How does a binder grip a surface where acidic side chains lie beside oily and aromatic ones? Charged groups give up water reluctantly, while nonpolar groups gain from being covered, and this site presents both across its strands, loops and helices. The target is the GIY-YIG domain of uncharacterized protein 019R from Invertebrate iridescent virus 6, and the binder is a nanobody. All structures and changes in binding described here come from computation, not experiment.

Target sequence: KIGYIYAIENNLNDEVYIGSTLRTIEERFSEHKASARRRPTCTFHKFMSLHGIEHFKIIELKKIEVNSFFELQALEESYIRDYGSLNTI

Starting nanobody: QVQLVESGGGLVQPGGSLRLSCAASGSIGYILTMGWYRQAPGEQRESVASMKSSGTTNYADSVKGRFTISRDNAKNTVALQMNSLKPEDTAVYYCHARIRWGRTATDYWGQGTQVTVSS

Computed backbone of the complex, before any changes:
Amino acid sequence: KIGYIYAIENNLNDEVYIGSTLRTIEERFSEHKASARRRPTCTFHKFMSLHGIEHFKIIELKKIEVNSFFELQALEESYIRDYGSLNTI
Amino acid sequence: QVQLVESGGGLVQPGGSLRLSCAASGSIGYILTMGWYRQAPGEQRESVASMKSSGTTNYADSVKGRFTISRDNAKNTVALQMNSLKPEDTAVYYCHARIRWGRTATDYWGQGTQVTVSS
């Protein structure tokens, strides 16, 4: 399986959200935007909704072959620890 | 430890062009922003141009339309194309990077490269 670690940045400040997906990062980004528009229940989606979705961009950080979703999630957690700021709000 | 290495400064006539380059090397966290500051004799250091890894740019009003910043995230490099140079652009130009390590973002600076615009 091919997984991706991604970052979502914004043009307003230095906050960064780290995530992962087994699909394309563009599909995942569309899901984040839809959640922020329709039902922003988590901290990140509330942040997107408050500041305007158009201010955000997604960037691929890592493309990696993984044996399971758990393997991807473990890598994501290390990236969140090292680089994420909106993941902890 | 992060090192920022600038190149491309020099002496140029008014109306001329220079291209500054900077590469970040070493143990590099997440580079939020790369950019350029400058300091003329007797003046405070001022921001010239910056670019986030997403491509978002910011320019000082005094250089808009004349200077263009570009960034290569894969190589951890930033460049500044300076066109239509004026004597007022004479300064030491410093590469800048703001790098995130966990919850902390830290600013790093190059040693500076002299740009002199004189007839």
């Amino acid at each position: 399986k091919i997984g991706y670690i991604y970052a979502i940045e914004n043009n307003l400040n230095d906050e960064v959200y780290i995530g992962s997906t087994l699909r394309t990062i563009e599909e995942r980004f569309s899901e984040h935007k839809a959640s922020a528009r329709r039902r922003p229940t988590c901290t990140f989606h509330k942040f997107m909704s408050l500041h305007g979705i158009e201010h955000f961009k997604i960037i691929e950080l890592k493309k990696i072959e993984v044996n399971s979703f758990f393997e991807l999630q473990a890598l994501e957690e290390s990236y969140i620890r090292d680089y994420g700021s909106l993941n902890t709000i | 430890q992060v090192q920022l290495v600038e190149s491309g400064g020099g002496l140029v006539q008014p109306g001329g062009s220079l291209r500054l380059s900077c590469a970040a090397s070493g143990s590099i966290g997440y580079i939020l922003t790369m950019g350029w500051y400058r300091q003329a004799p007797g003046e405070q250091r001022e921001s010239v141009a910056s670019m986030k890894s997403s491509g978002t740019t910011n320019y000082a009003d005094s250089v808009k339309g004349r200077f263009t910043i570009s960034r290569d995230n894969a190589k951890n490099t930033v460049a500044l194309q300076m066109n239509s140079l004026k004597p007022e652009d004479t300064a030491v130009y410093y590469c800048h990077a703001r790098i995130r390590w966990g919850r902390t973002a830290t600013d790093y600076w190059g040693q500076g490269t002299q740009v002199t615009v004189s007839s």

Residues are numbered sequentially along each chain, not by an antibody scheme. At the outset, the binder's CDR1 loop covers a largely nonpolar patch, CDR2 forms hydrogen bonds around target E9, and CDR3 reaches target D14, D82 and Y83. Every swap is in the binder, and each mutant is built from and compared with the best design so far.

What does Y30I+S53V do? Y30, in CDR1, lies against target A7, E9, L61 and Y83 and hydrogen bonds to E9. S53, in CDR2, also hydrogen bonds to E9.

Result: Predicted binding is weaker, and the mutant has no reliable placement on the target. Both swaps remove a hydroxyl and introduce a branched, oily side chain, so their effects cannot be separated.

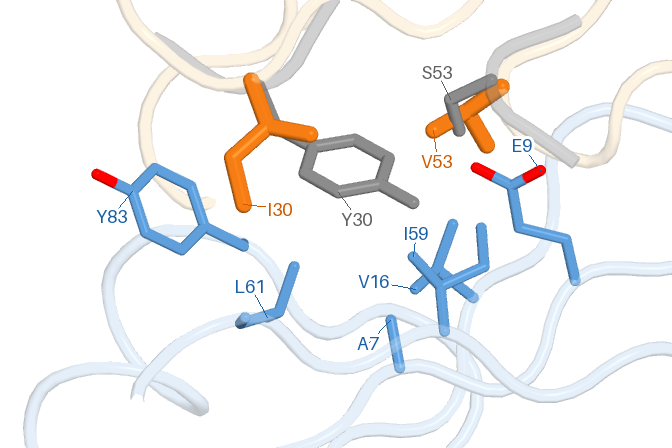
Y30I+S53V laid onto the earlier pose near target A7, E9, L61 and Y83, with old side chains gray, new ones orange and target residues blue. These views use one predicted model apiece and draw its polar contacts as dashes; the text counts only contacts that most of the models share.

How does K52N+W101N fare? K52, in CDR2, hydrogen bonds to the backbone of target N10 and N13, while W101, in CDR3, only grazes target D82.

Result: The pair ranks worse, with no dependable model of the complex. Asparagine may be too short to reach the backbone that lysine contacts, though losing the tryptophan could also matter.

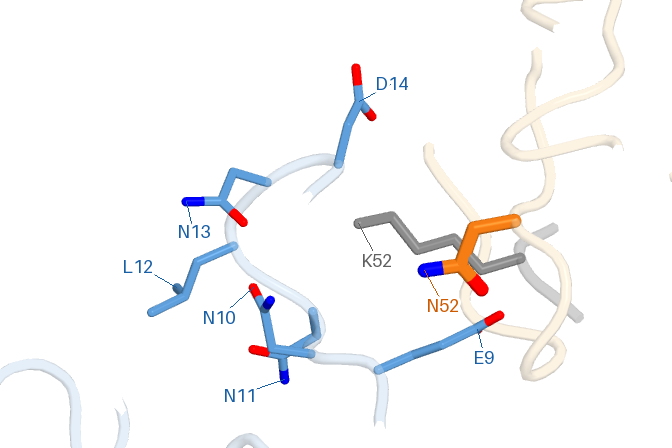
K52N beside target N10, N13 and D14.

What happens with R100A? This CDR3 arginine hydrogen bonds to the backbone of target D14 and leans on target Y83.

Result: Computed binding is about the same, and the starting design stays. A100 just brushes Y83, while binder Y30 trades its packing against target E9 for contact with V16. The arginine's contacts apparently add little net benefit in this design.

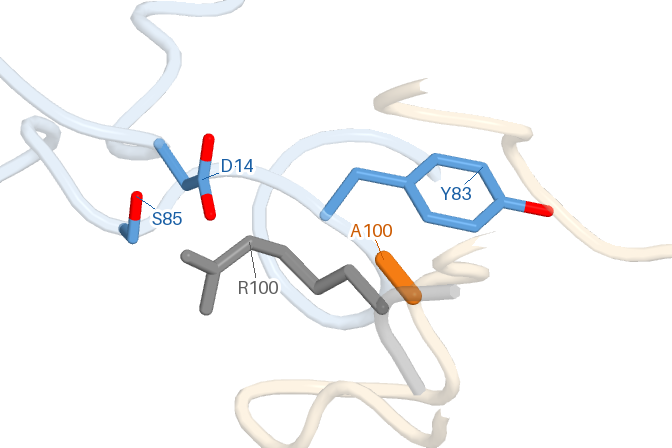
R100A with target D14, Y83 and S85.

What about K52E+S54N, both in CDR2? K52 bonds to the target's N10 and N13 backbone. S54 hydrogen bonds to target E9 through both backbone and side chain, and rests against target K57.

Result: These swaps are expected to hurt, and the binder's position becomes uncertain. Glutamate cannot donate lysine's hydrogen bonds and brings negative charge near target E9 and D14. That is a plausible cause, but S54N may contribute.

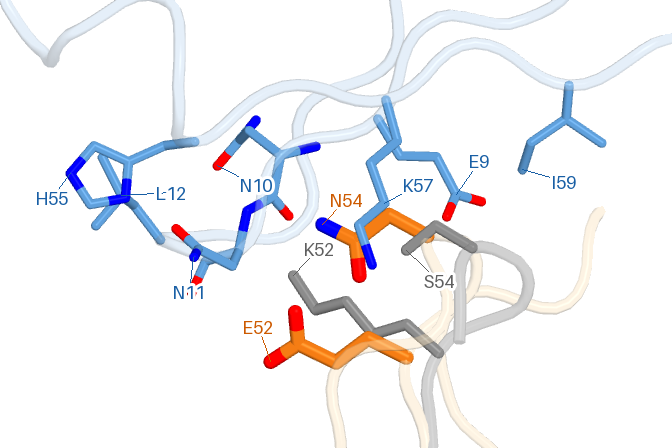
K52E+S54N laid onto the earlier pose near target E9, N10 and K57.

What follows from L32Y? The leucine, in CDR1, sits against target D14.

Result: Predicted affinity is lower, and no trustworthy pose emerges. The ring or its polar hydroxyl may be hard to accommodate, but there are no contacts to show which.

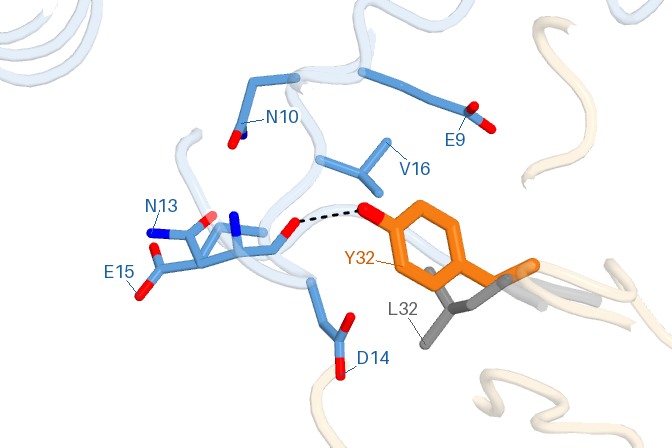
L32Y near target E9, D14 and V16.

What is the effect of S53A, which removes the hydroxyl that hydrogen bonds to target E9?

Result: Computed binding goes up sharply, and S53A is carried forward. A53 makes only light contact with target E9 and I59. A methyl group may suit the edge of oily I59 better than a hydroxyl that must shed water, especially since E9 has other partners in binder Y30 and S54.

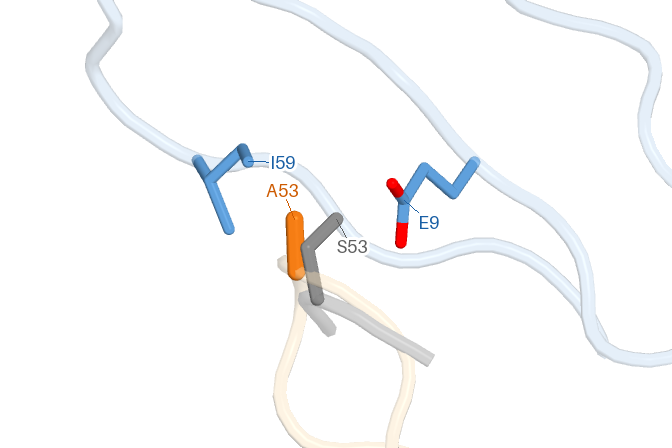
S53A beside target E9 and I59.

How does the design respond to R98M? R98, in CDR3, forms a salt bridge with target D14.

Result: Predicted binding is much weaker, and the complex cannot be modelled with confidence. Methionine keeps much of the length but none of the charge, which suggests that D14 needs a positive partner.

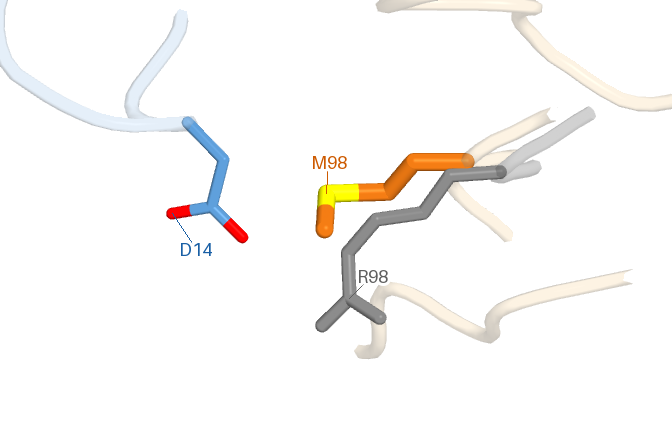
R98M with target D14.

What does S54R do? The serine hydrogen bonds to target E9 and nestles against E9 and K57.

Result: It ranks far worse, without a convincing bound arrangement. Although arginine might seem a natural partner for E9, it also puts a bulky positive group beside target K57, which may be the greater influence.

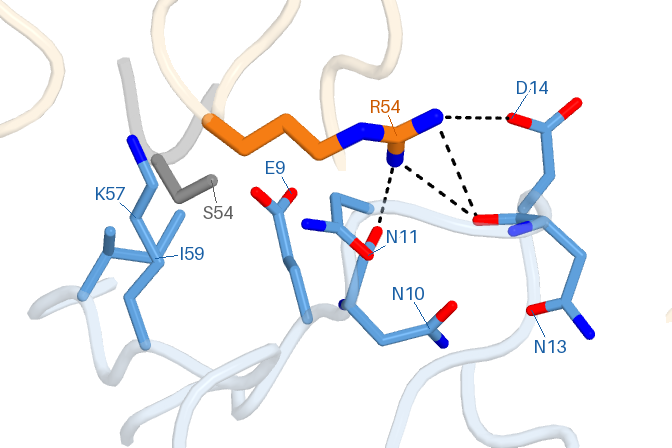
S54R among target E9, N10, N11 and K57.

What comes of A53S+A105L? A53 lightly touches target E9 and I59, and A105, in CDR3, has no lasting contact with the target.

Result: Computed binding goes down. S53 regains its hydrogen bond to E9, and L105 meets target D14. Binder L32 now presses on E9 while Y30 eases off it, and K52 gains a salt bridge to D14. These added contacts bring no net benefit. Undoing S53A is the likely cost, given its effect alone, though L105 is not tested separately.

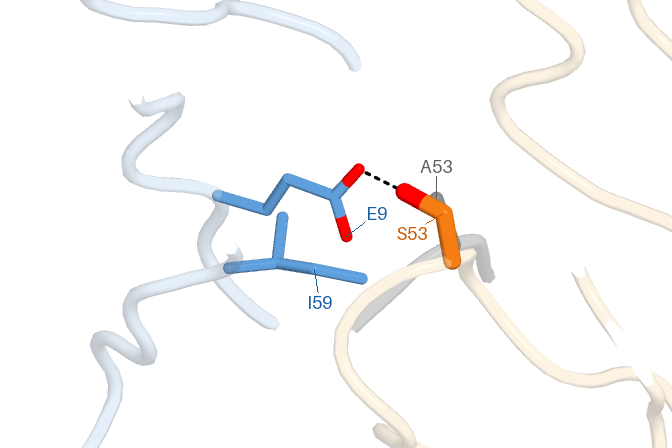
A53S next to target E9 and I59.

Where does G55I+R103Y lead? Both residues are peripheral, with G55 in CDR2 skimming target K57 and R103 in CDR3 skimming target I89.

Result: Predicted affinity is much lower, and the binder finds no well-defined position. Such faint contacts do not explain the loss. Glycine may permit a turn that isoleucine strains, but either swap could be responsible.

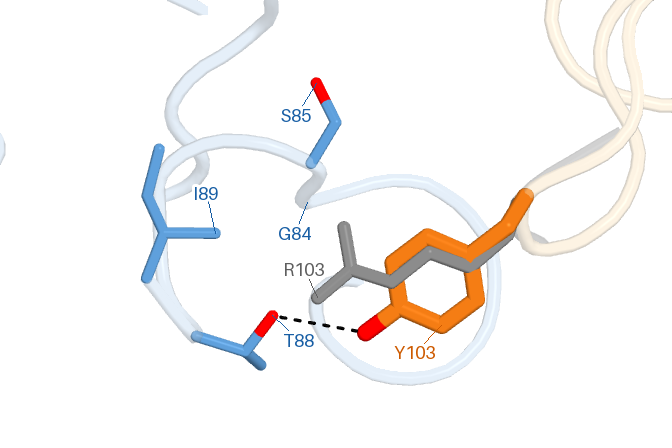
R103Y near target G84, S85 and I89.

What happens with L32F+G102T? L32 lies against target D14, and G102, in CDR3, makes a backbone-to-backbone hydrogen bond with target D82.

Result: Predicted binding is much stronger, and both swaps join the best design so far. F32 spreads across target E9, D14 and V16. T102 keeps the D82 bond, adds one to the backbone of R81, and fits against Y83 and G84. Target D14 exchanges its salt bridge with binder R98 for bridges with K52 and R100, so its positive partner can apparently vary. R100 also trades its bond to the D14 backbone for packing, and Y30 loses its packing against E9.

The phenylalanine plausibly covers more surface, while the threonine hydroxyl may satisfy a free carbonyl at the helix end. Neither can claim the gain alone, but the contrast with L32Y hints that tyrosine's hydroxyl was the difficulty there.

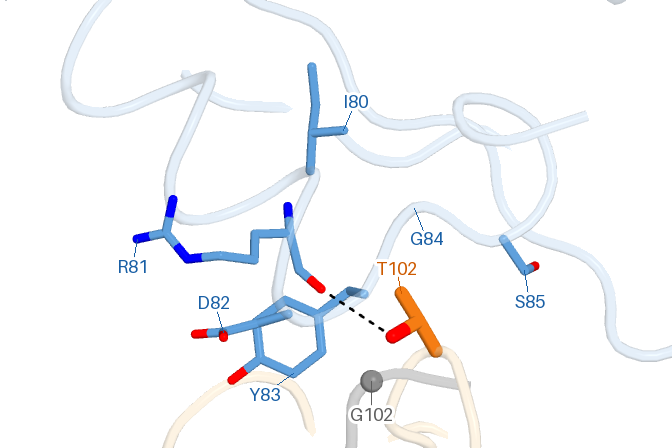
G102T with target R81, D82, Y83 and G84.

How does Y30E fare? At this point the tyrosine covers target A7, V16, I59, L61 and Y83 and hydrogen bonds to E9.

Result: Computed binding drops steeply, and the binder adopts a different pose, in which E30 touches and hydrogen bonds to target Y79. A carboxylate is probably a poor occupant of an oily patch that also borders acidic E9.

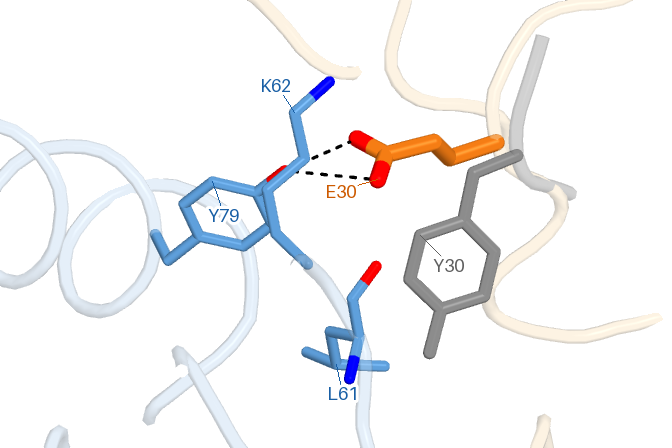
Y30E near target L61, K62 and Y79, with the old binder laid onto the new pose.

What about Y30R+S54K? Y30 fills that same patch, and S54 lies against target E9 and K57, hydrogen bonded to E9.

Result: This mutant ranks far worse, and its placement is unresolved. One positive charge replaces the ring on nonpolar surface and another arrives beside K57. Either could be costly, judging from the single swaps to charged residues at these positions.

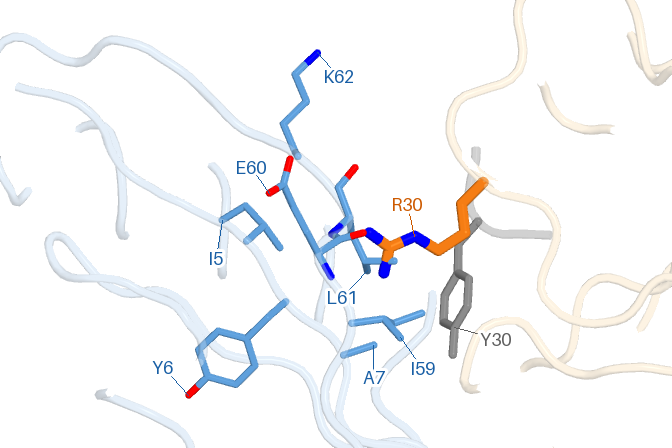
Y30R laid onto the earlier pose near target A7, I59 and L61.

What does F32L+S54W do? F32 spans target E9, D14 and V16, while S54 bonds to E9 next to K57.

Result: The combination is expected to hurt greatly, and it yields no credible pose. Leucine may give up the ring's wider coverage, and rigid tryptophan may crowd the strands around position 54. Their shares are unknown.

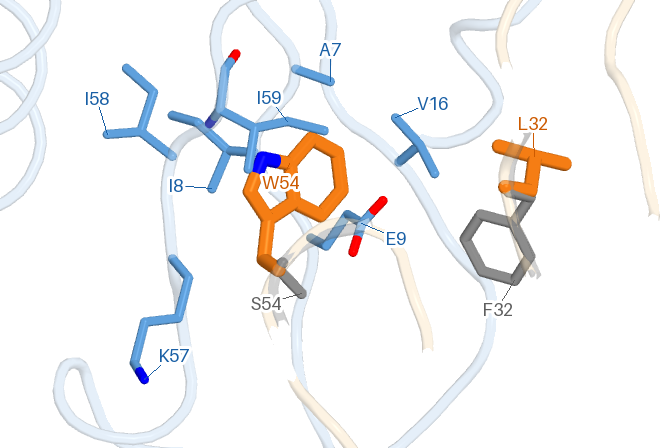
F32L+S54W laid onto the earlier pose near target E9, V16, K57 and I59.

What is the effect of F32K+A53V? F32 contacts target E9, D14 and V16, and A53 sits at the fringe of E9 and I59.

Result: Predicted affinity is far lower, with no secure docking arrangement. Lysine could in principle pair with the acids, but it lacks a flat nonpolar face, and valine may be too wide for position 53. Valine has appeared there only alongside another swap, so its role stays uncertain.

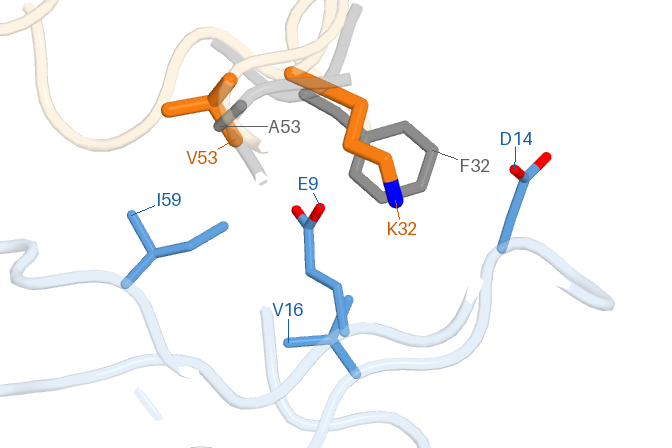
F32K+A53V with target E9, D14, V16 and I59.

How does G29N+S54M fare? G29, in CDR1, has only glancing contact with target Y83. S54 lies against target E9 and K57 and bonds to E9 through backbone and side chain.

Result: Computed binding goes up, and both swaps are kept. N29 settles against target Y79 and Y83. M54 loses the side-chain hydrogen bond but keeps the backbone one, and stretches along E9, N10, N11 and K57, while binder T56 loses contact with N11. Being flexible and uncharged, methionine may fit where arginine does not, although N29 could account for some or all of the gain.

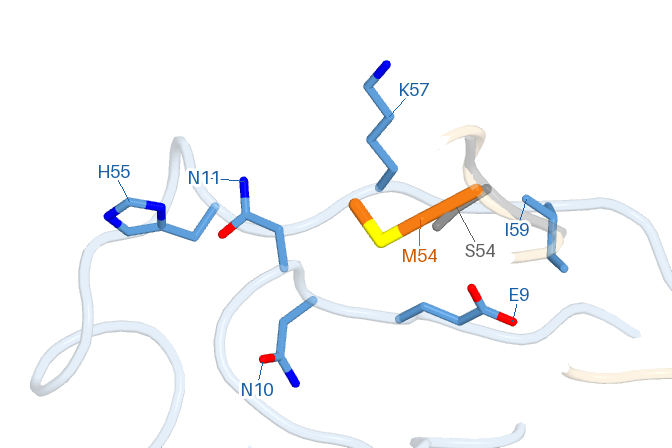
S54M among target E9, N10, N11 and K57.

What follows from I99F? This CDR3 isoleucine makes only slight contact with target Y83.

Result: Predicted binding is weaker, so the swap is dropped. F99 has no steady contact with the target, and binder T102 loses its packing against target G84. The larger ring may shift the loop slightly.

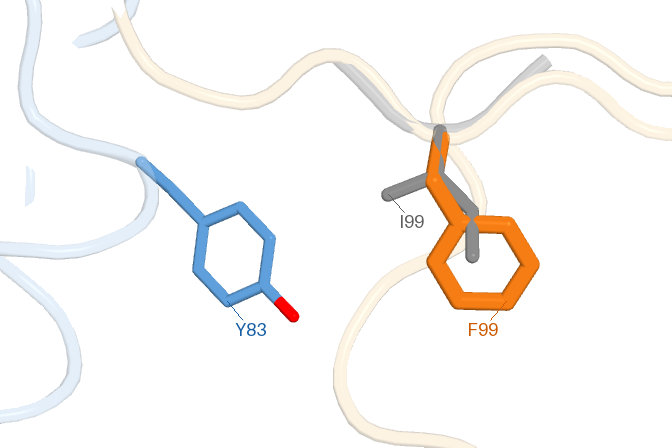
I99F near target Y83.

The best design overall carries G29N+L32F+S53A+S54M+G102T. Its predicted binding is far stronger than that of the starting nanobody, and its interface is modelled with confidence.

Final nanobody: QVQLVESGGGLVQPGGSLRLSCAASGSINYIFTMGWYRQAPGEQRESVASMKAMGTTNYADSVKGRFTISRDNAKNTVALQMNSLKPEDTAVYYCHARIRWTRTATDYWGQGTQVTVSS

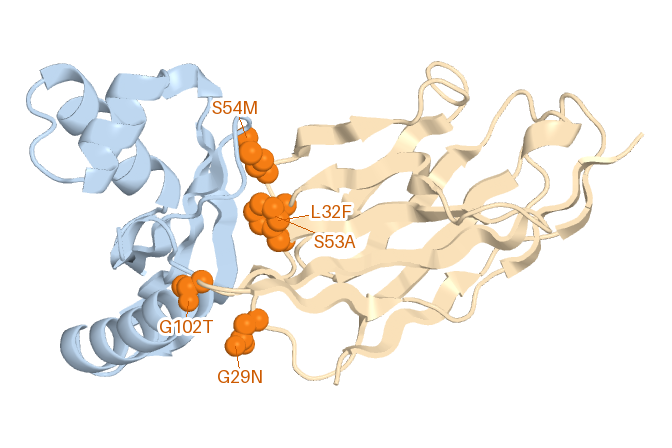
The whole final complex, with the target pale blue, the binder pale orange and side chains that differ from the start as orange spheres.

For this target, the predictions favor an aromatic CDR1. Binder Y30 covers the patch of target A7, V16, I59, L61 and Y83 while bonding to E9, F32 lies across E9, D14 and V16, and N29 reaches Y79 and Y83. In CDR2 they favor K52 against the target's N10 and N13 backbone, a small nonpolar alanine at 53, and a flexible, neutral methionine at 54 whose backbone bonds to E9. In CDR3 they favor retaining R98 near target D14, and T102 against the R81 and D82 backbone, with W101 resting on D82 and Y83. Support for N29, F32, M54 and T102 comes from paired swaps.

The predictions argue against charge at position 30, tyrosine at 32, arginine at 54 and phenylalanine at 99. Less certainly, they also disfavor replacing K52 or G55, lysine at 32, valine at 53, and lysine or tryptophan at 54. The favored design fits neutral side chains closely over the target's surface and hydrogen bonds to its backbone, without trying to give every acidic group another polar partner.